A phenylalanine sits exposed on a helix of the target, a DUF86 domain-containing protein from Euryarchaeota. With two nearby valines it forms a hydrophobic strip bordered by charged side chains, and a 65-residue minibinder lays two helices across it.

Target sequence: MDHAEILAGRGDLLPVYGRIVQALERFEEFPFLLESVYREAQELGEEDLDRLRFGLVRLQVYADIHRYENMEAAQQMKYIASVLERVIFGRLLLEGEEVSSGQQRC

Starting binder: SEEHKKLPKKDRIILIKLYIKYAKRFGSSEKRWKFFYKFAKDQFDLSDFTDEDIEELKKIFLSNN

Computed backbone of the complex, before any changes:
């Protein structure tokens, strides 16, 4: 199963895709890799973030289509996609600006 | 191989709708549709889609439901 190719679509390989593959292979190290993925995502431009969004969509569609061929792998793909979605595009990325000024007493 | 591009048109529509279902989780604005459509043109063969076909998919993407 080529998770990195699924996420990239046409085989574009951002460093974060390599971290996704590592996370799939090393579940006991997954929390450590999540911080690395988050940090790298903060460096991505808007176009690369959109590619990653589409990659996560592709991963979830792929899991749905192939569910009955390997249920465990499909569930694992969905779990990985949901975690990466939260880490990269969840509250932490969308609310980064609120911390800088909205809560200061200044 | 380009497996999505070889499907019959009706199957490509079904698959694109499945893509839309997940893509809407990142937002269903005109901006998000524009990016989705750009990648969908790269992912699927849309040469046999009419403007009406594309507008129907866009309406599904932009819907709040």

The binder's first helix brings Tyr19, Tyr22 and Phe26 around the target's Val57, while its second places Phe36 and Phe39 against that exposed ring, the target's Phe54. All structures and rankings here come from computation, not from measurement. Each round alters the best design so far, and its substitutions carry forward only if the variant ranks better.

Round 1. How does the binder fare with Tyr19→Met + Lys31→His?

Prediction: It ranks far worse. The binder's Tyr19 lay against the target's Phe54, Val57, Arg58 and Val61, whereas Lys31, on the second helix, had no lasting contact. The variant cannot be placed reliably on the target. Loss of the broad aromatic ring is the likelier cause, though this round does not separate the two changes.

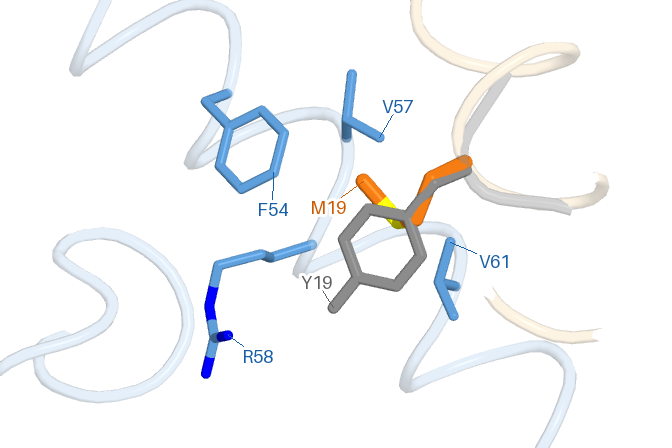
Tyr19→Met laid onto the earlier pose, with the old side chain in gray, the new one in orange, and target Phe54, Val57, Arg58 and Val61 in blue. Throughout, dashed lines are the polar contacts of just the one model drawn; some don't hold up in repeat predictions, and the text doesn't count them.

Round 2. What comes of Leu18→Met + Arg25→Ser, both on the first helix?

Prediction: This pair ranks far better, and both are kept. Met18 touches the target's Val61, as leucine did. Ser25 hydrogen-bonds to target Glu85, replacing arginine's salt bridge to that residue and its hydrogen bond to target Gln60. The binder's Asp42 also loses a backbone hydrogen bond to target Arg10. These contacts do not readily explain the gain, and neither substitution can be credited alone.

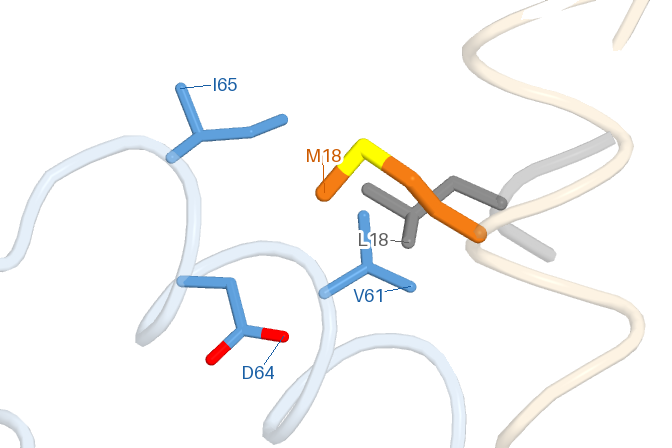
Leu18→Met beside target Val61, Asp64 and Ile65.

Round 3. Where does Tyr19→Ile + Tyr22→Glu place the design?

Prediction: It ranks far worse than the best design so far. The binder's Tyr22 rested on target Val57, Gln60, Val61 and Asp64 and hydrogen-bonded to Asp64 and Lys78. With both tyrosines gone, no dependable pose emerges. Plausibly the valines lose their cover while the new glutamate is repelled by Asp64.

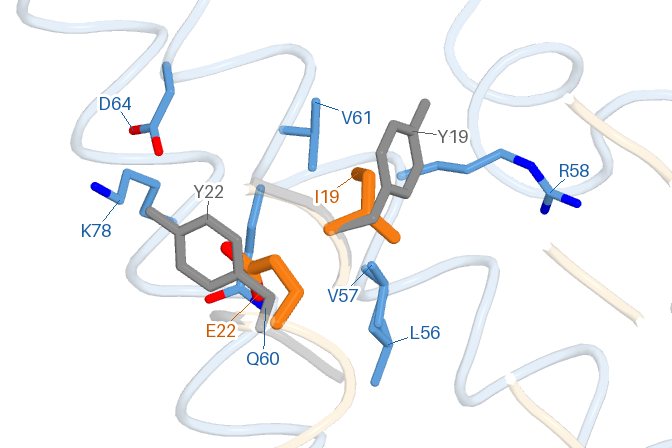
Tyr19→Ile + Tyr22→Glu laid onto the earlier pose, near target Val57, Arg58, Val61, Asp64 and Lys78.

Round 4. What does Phe26→Thr do?

Prediction: The variant ranks far worse. From the first helix, Phe26 reached the target's Arg53, Val57, Glu85 and Phe89; threonine retains only the last two. Its short, branched side chain seems unable to span the space that the ring filled.

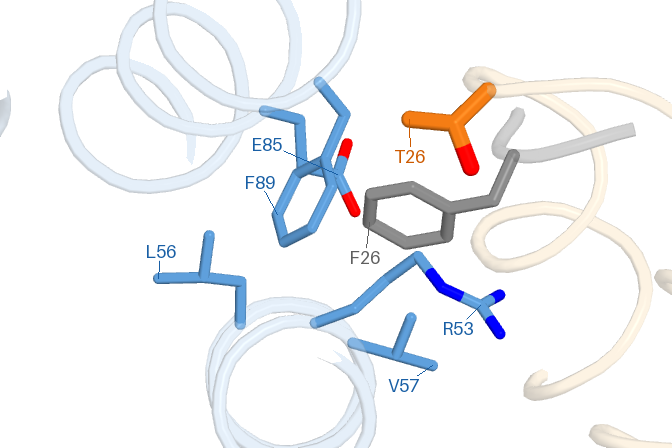
Phe26→Thr among target Arg53, Leu56, Val57, Glu85 and Phe89.

Round 5. How does Ala23→Thr + Phe39→Met compare?

Prediction: Together they rank far worse. Ala23, on the first helix, grazed target Phe54 and Val57, and threonine brushes only Val57. On the second helix, Met39 stays on target Phe54 but trades Arg58 for Arg51. The binder shifts: its Tyr19 gains target Phe54 and its Asp42 regains the backbone hydrogen bond to Arg10, but its Phe26 leaves Glu85 and Phe89. That displacement may be the cost, and either change could cause it.

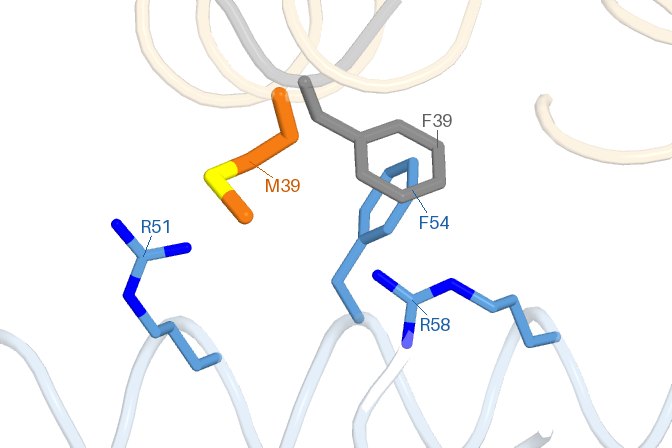
Phe39→Met with target Arg51, Phe54 and Arg58.

Round 6. What happens with Tyr22→His?

Prediction: Histidine ranks far worse. It still meets target Gln60 and Val61 and hydrogen-bonds to Asp64, but loses Val57 and the hydrogen bond to Lys78. The binder's Phe35 also parts from target Phe54. The smaller ring apparently cannot cover the valines and reach both polar partners at once.

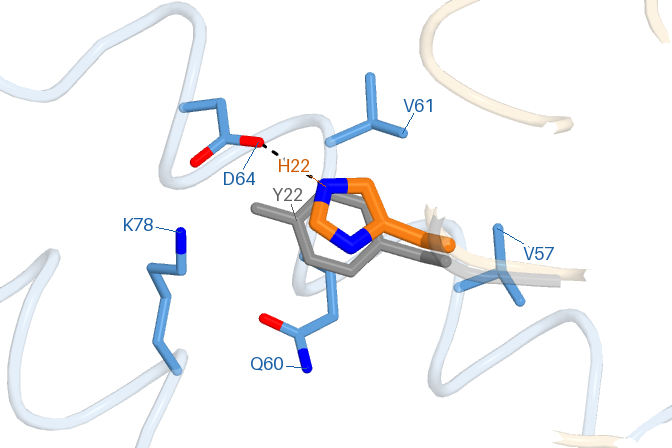
Tyr22→His facing target Val57, Gln60, Val61, Asp64 and Lys78.

Round 7. How does the design respond to Tyr19→Gln?

Prediction: It ranks far worse. Tyrosine covered target Val57, Arg58 and Val61, and with glutamine the model finds no convincing placement. A flexible polar amide is probably a poor stand-in for a flat ring here.

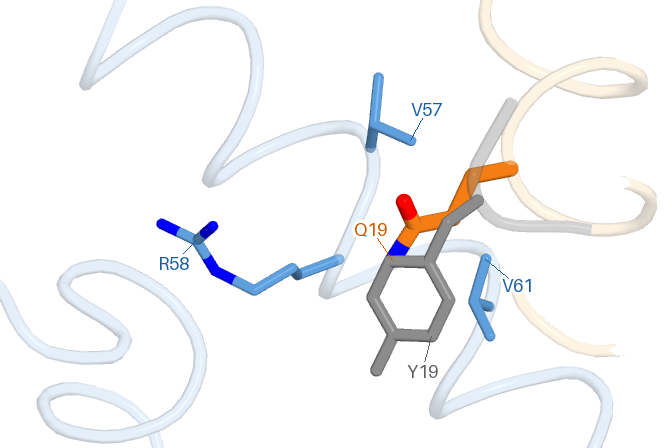
Tyr19→Gln next to target Val57, Arg58 and Val61.

Round 8. What is the effect of Tyr19→Phe + Tyr22→Leu?

Prediction: The result ranks far worse. Both new side chains are hydrophobic, yet the pose over target Val57 and Val61 becomes uncertain. Leucine cannot supply the hydrogen bonds to target Asp64 and Lys78, and phenylalanine lacks tyrosine's hydroxyl. Either loss could matter.

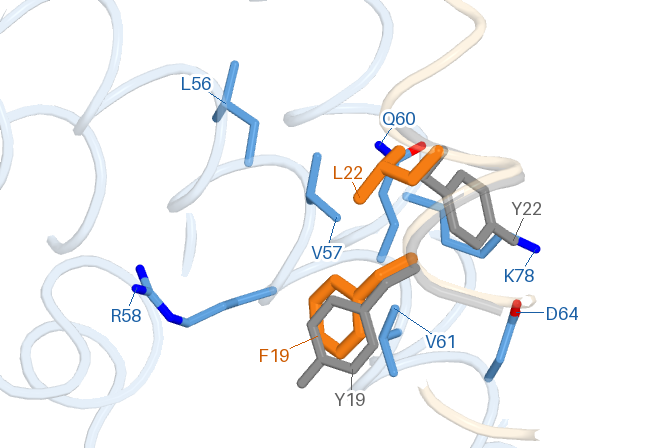
Tyr19→Phe + Tyr22→Leu laid onto the earlier pose, near target Val57, Arg58, Val61, Asp64 and Lys78.

Round 9. Where does Phe39→Ser stand?

Prediction: Serine ranks far worse. It keeps contact with target Phe54 but not Arg58, and the binder moves, bringing its Tyr19 onto Phe54 and taking its Phe35 off. The Met39 variant also lost Arg58 and shifted, which suggests that the ring at 39 helps seat the second helix.

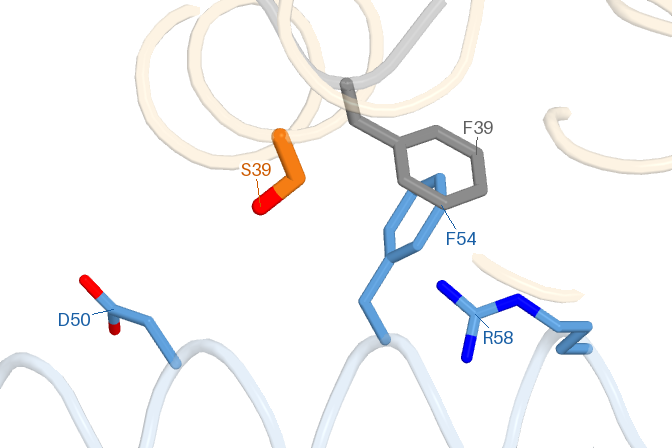
Phe39→Ser beside target Asp50, Phe54 and Arg58.

Round 10. What follows from Tyr22→Lys + Arg32→Asn?

Prediction: This combination ranks far worse. Arg32, on the second helix, formed a salt bridge with target Asp50 while lying close to the like-charged Arg53. Asparagine cannot form that bridge, and Lys22 would put a positive charge near target Lys78 in place of a hydrogen-bonding ring. No trustworthy pose remains to show which matters more.

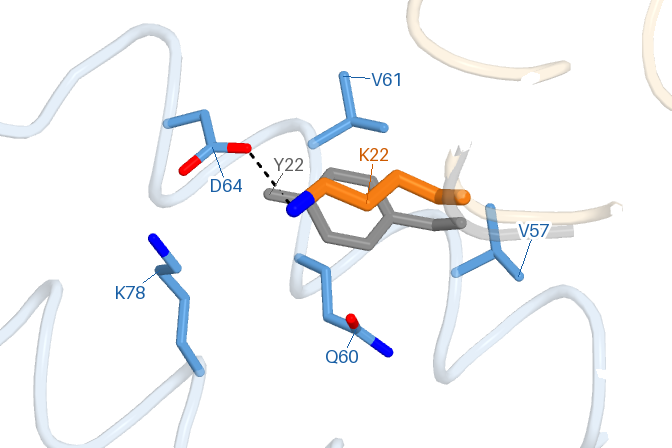
Tyr22→Lys with target Val57, Gln60, Val61, Asp64 and Lys78.

Round 11. How does Phe26→Met fare?

Prediction: It ranks far worse. Methionine lies against target Glu85 and Arg86, giving up Arg53, Val57 and Phe89. The pose changes, and the binder's Phe39 loses target Arg58. Taken with threonine, this suggests that the site calls for the shape of a ring as well as hydrophobicity.

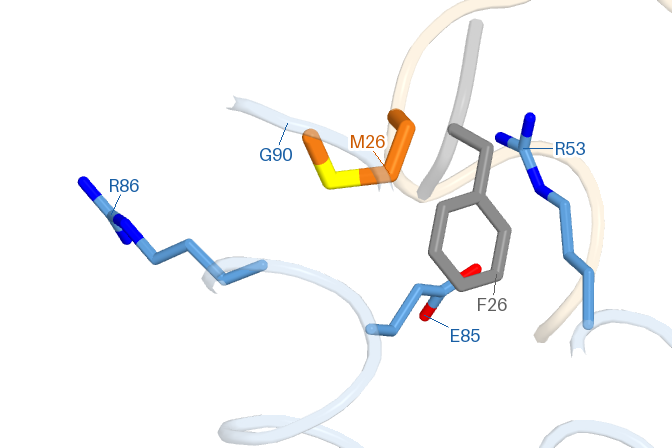
Phe26→Met, with the old binder laid onto the new pose, near target Arg53, Glu85, Arg86 and Gly90.

Round 12. What does Tyr19→Phe do by itself?

Prediction: The design ranks far worse. Only a hydroxyl is removed, yet the binder no longer has a well-defined position. Tyr19 leaned on target Val57, Arg58 and Val61 with no modelled hydrogen bond, so the contacts leave this sensitivity unexplained.

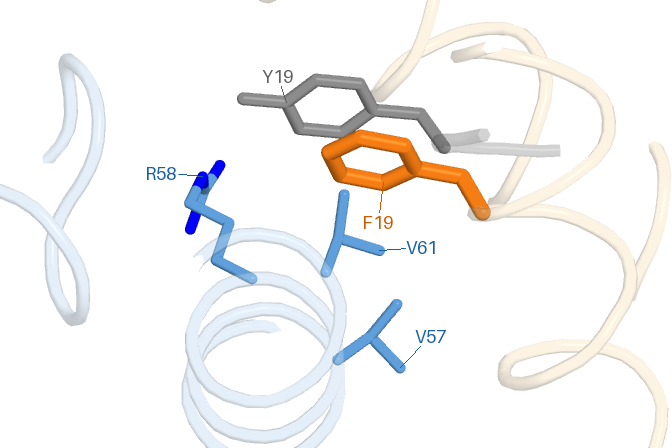
Tyr19→Phe laid onto the earlier pose, against target Val57, Arg58 and Val61.

Round 13. How does Lys21→Ile + Phe35→Leu turn out?

Prediction: The pair ranks far worse. Lys21, on the first helix, only skimmed target Asp64, while Phe35, on the second, rested on target Asp50 and Phe54. The variant has no reliable pose. It may miss lysine's attraction to Asp64, or leucine may fit poorly; the two cannot be told apart.

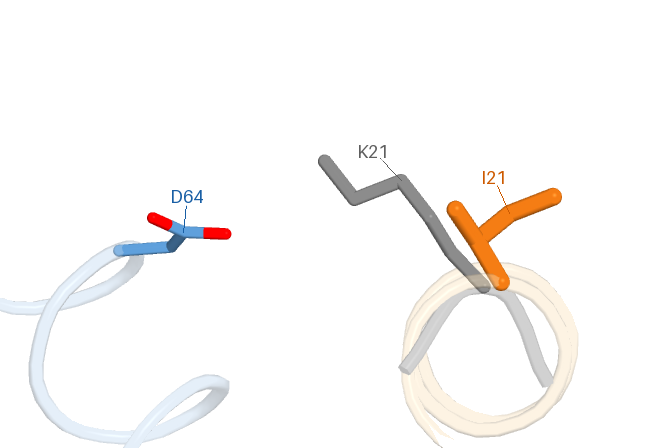
Lys21→Ile laid onto the earlier pose, near target Asp64.

Round 14. What about Tyr22→Leu alone?

Prediction: Leucine ranks far worse. Even with the binder's Tyr19 intact, the complex cannot be modelled with confidence. Leucine might cover a valine, but it offers no hydrogen bonds to target Asp64 or Lys78, so position 22 appears to need both tyrosine's ring and its polar tip.

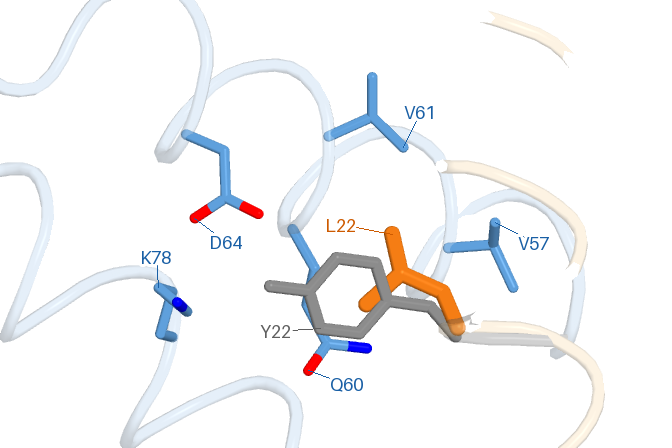
Tyr22→Leu laid onto the earlier pose, among target Val57, Gln60, Val61, Asp64 and Lys78.

Round 15. Where does Phe35→Ser leave the design?

Prediction: It ranks better, and Ser35 is carried forward. Serine still touches target Phe54 and now hydrogen-bonds to Asp50, against which the ring had merely rested. The binder's Phe26 gains contact with target Leu56, and its Arg32 with target Arg53. A small hydroxyl side chain seems well matched to this acidic edge of the strip.

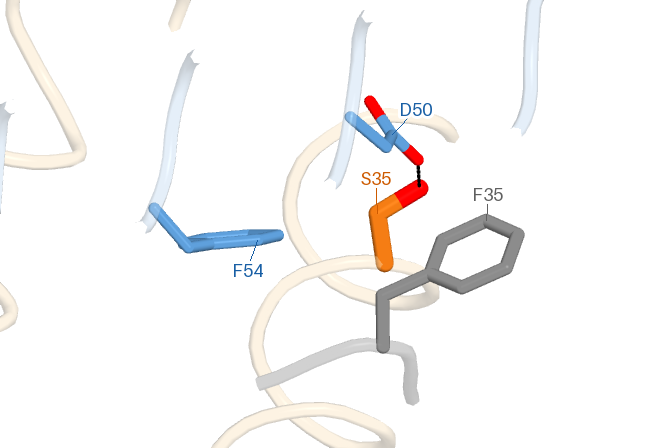
Phe35→Ser beside target Asp50 and Phe54.

Round 16. What is the outcome of Ser35→Glu?

Prediction: Glutamate ranks far worse, so serine stays. The hydrogen-bond donor to target Asp50 is gone, and the binder's placement becomes doubtful. Repulsion between the two carboxylates is a likely reason.

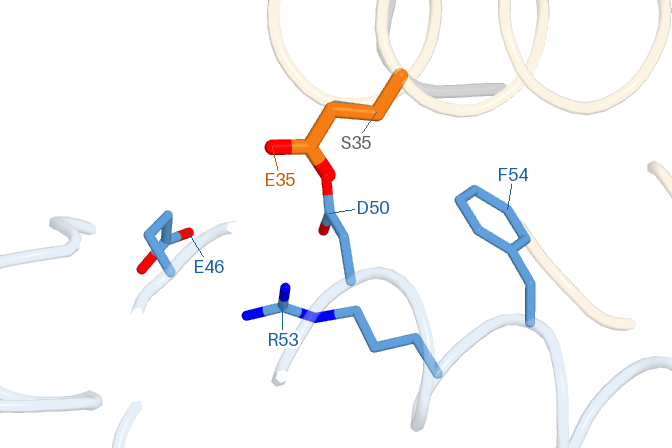
Ser35→Glu laid onto the earlier pose, near target Glu46, Asp50, Arg53 and Phe54.

Round 17. How does Gln43→Glu, on the second helix, compare?

Prediction: This variant ranks better and becomes the best design so far. Glutamine's hydrogen bond to target Arg58 becomes a salt bridge, although the binder's Phe26 loses target Leu56. The gain probably comes from adding a complementary charge with almost no change in shape: here glutamate faces an arginine, whereas at 35 it would face an aspartate.

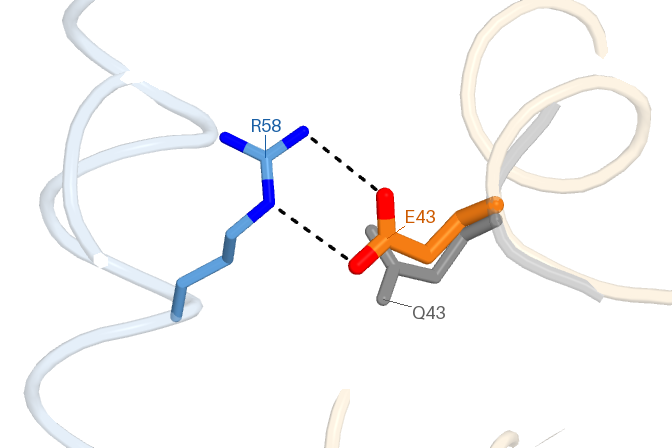
Gln43→Glu with target Arg58.

Round 18. What results from Met18→Val + Ser25→Lys?

Prediction: The pair ranks far worse and is dropped. Met18 reached target Val61 and Ile65, while valine reaches only Val61. Lys25 replaces serine's hydrogen bond to target Glu85 with a salt bridge and hydrogen-bonds to Gln60, much as arginine did. The binder's Arg32 gains a salt bridge to target Glu46, but its Tyr22 no longer presses against Lys78. Shorter reach at 18 or extra bulk at 25 could be responsible; added salt bridges do not guarantee a better rank.

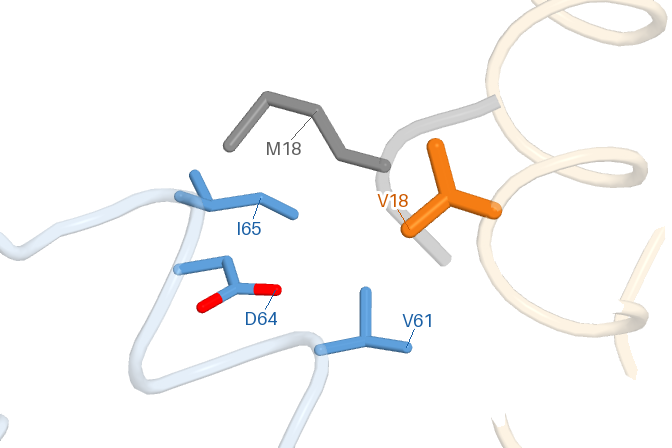
Met18→Val beside target Val61, Asp64 and Ile65.

The best design overall is that of round 17, carrying Leu18→Met + Arg25→Ser + Phe35→Ser + Gln43→Glu. It ranks far better than the start, and its interface is predicted with confidence.

Final binder: SEEHKKLPKKDRIILIKMYIKYAKSFGSSEKRWKSFYKFAKDEFDLSDFTDEDIEELKKIFLSNN

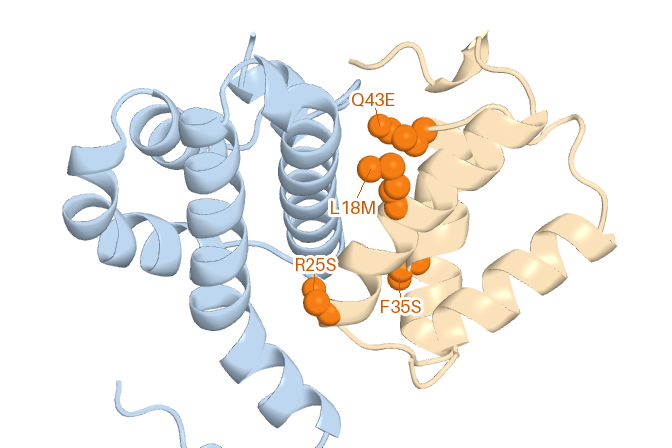
The whole final complex, with the target in pale blue, the binder in pale orange and the side chains that differ from the start as orange spheres.

Against this target, the predictions favor an aromatic core. On the binder's first helix, that means Tyr19 over target Val57, Arg58 and Val61; Tyr22 covering the valines and hydrogen-bonding to target Asp64 and Lys78; and Phe26 spanning target Arg53, Val57, Glu85 and Phe89. On the second helix, Phe39 and the untested Phe36 lie on target Phe54.

Around this core, they favor side chains matched to their neighbors: a small hydrogen-bond donor at binder position 35 for target Asp50, and an acid at 43 for target Arg58. Met18 and Ser25 are supported as a pair, the first along target Val61 and Ile65 and the second at Glu85. The binder's Arg32 and Asp42 keep salt bridges to target Asp50 and Arg10, though neither was tested alone.

The changes to avoid, as modelled, are replacing either core tyrosine, even with a similar ring, removing the ring at 26 or 39, placing an acid opposite target Asp50, and pairing valine at 18 with lysine at 25.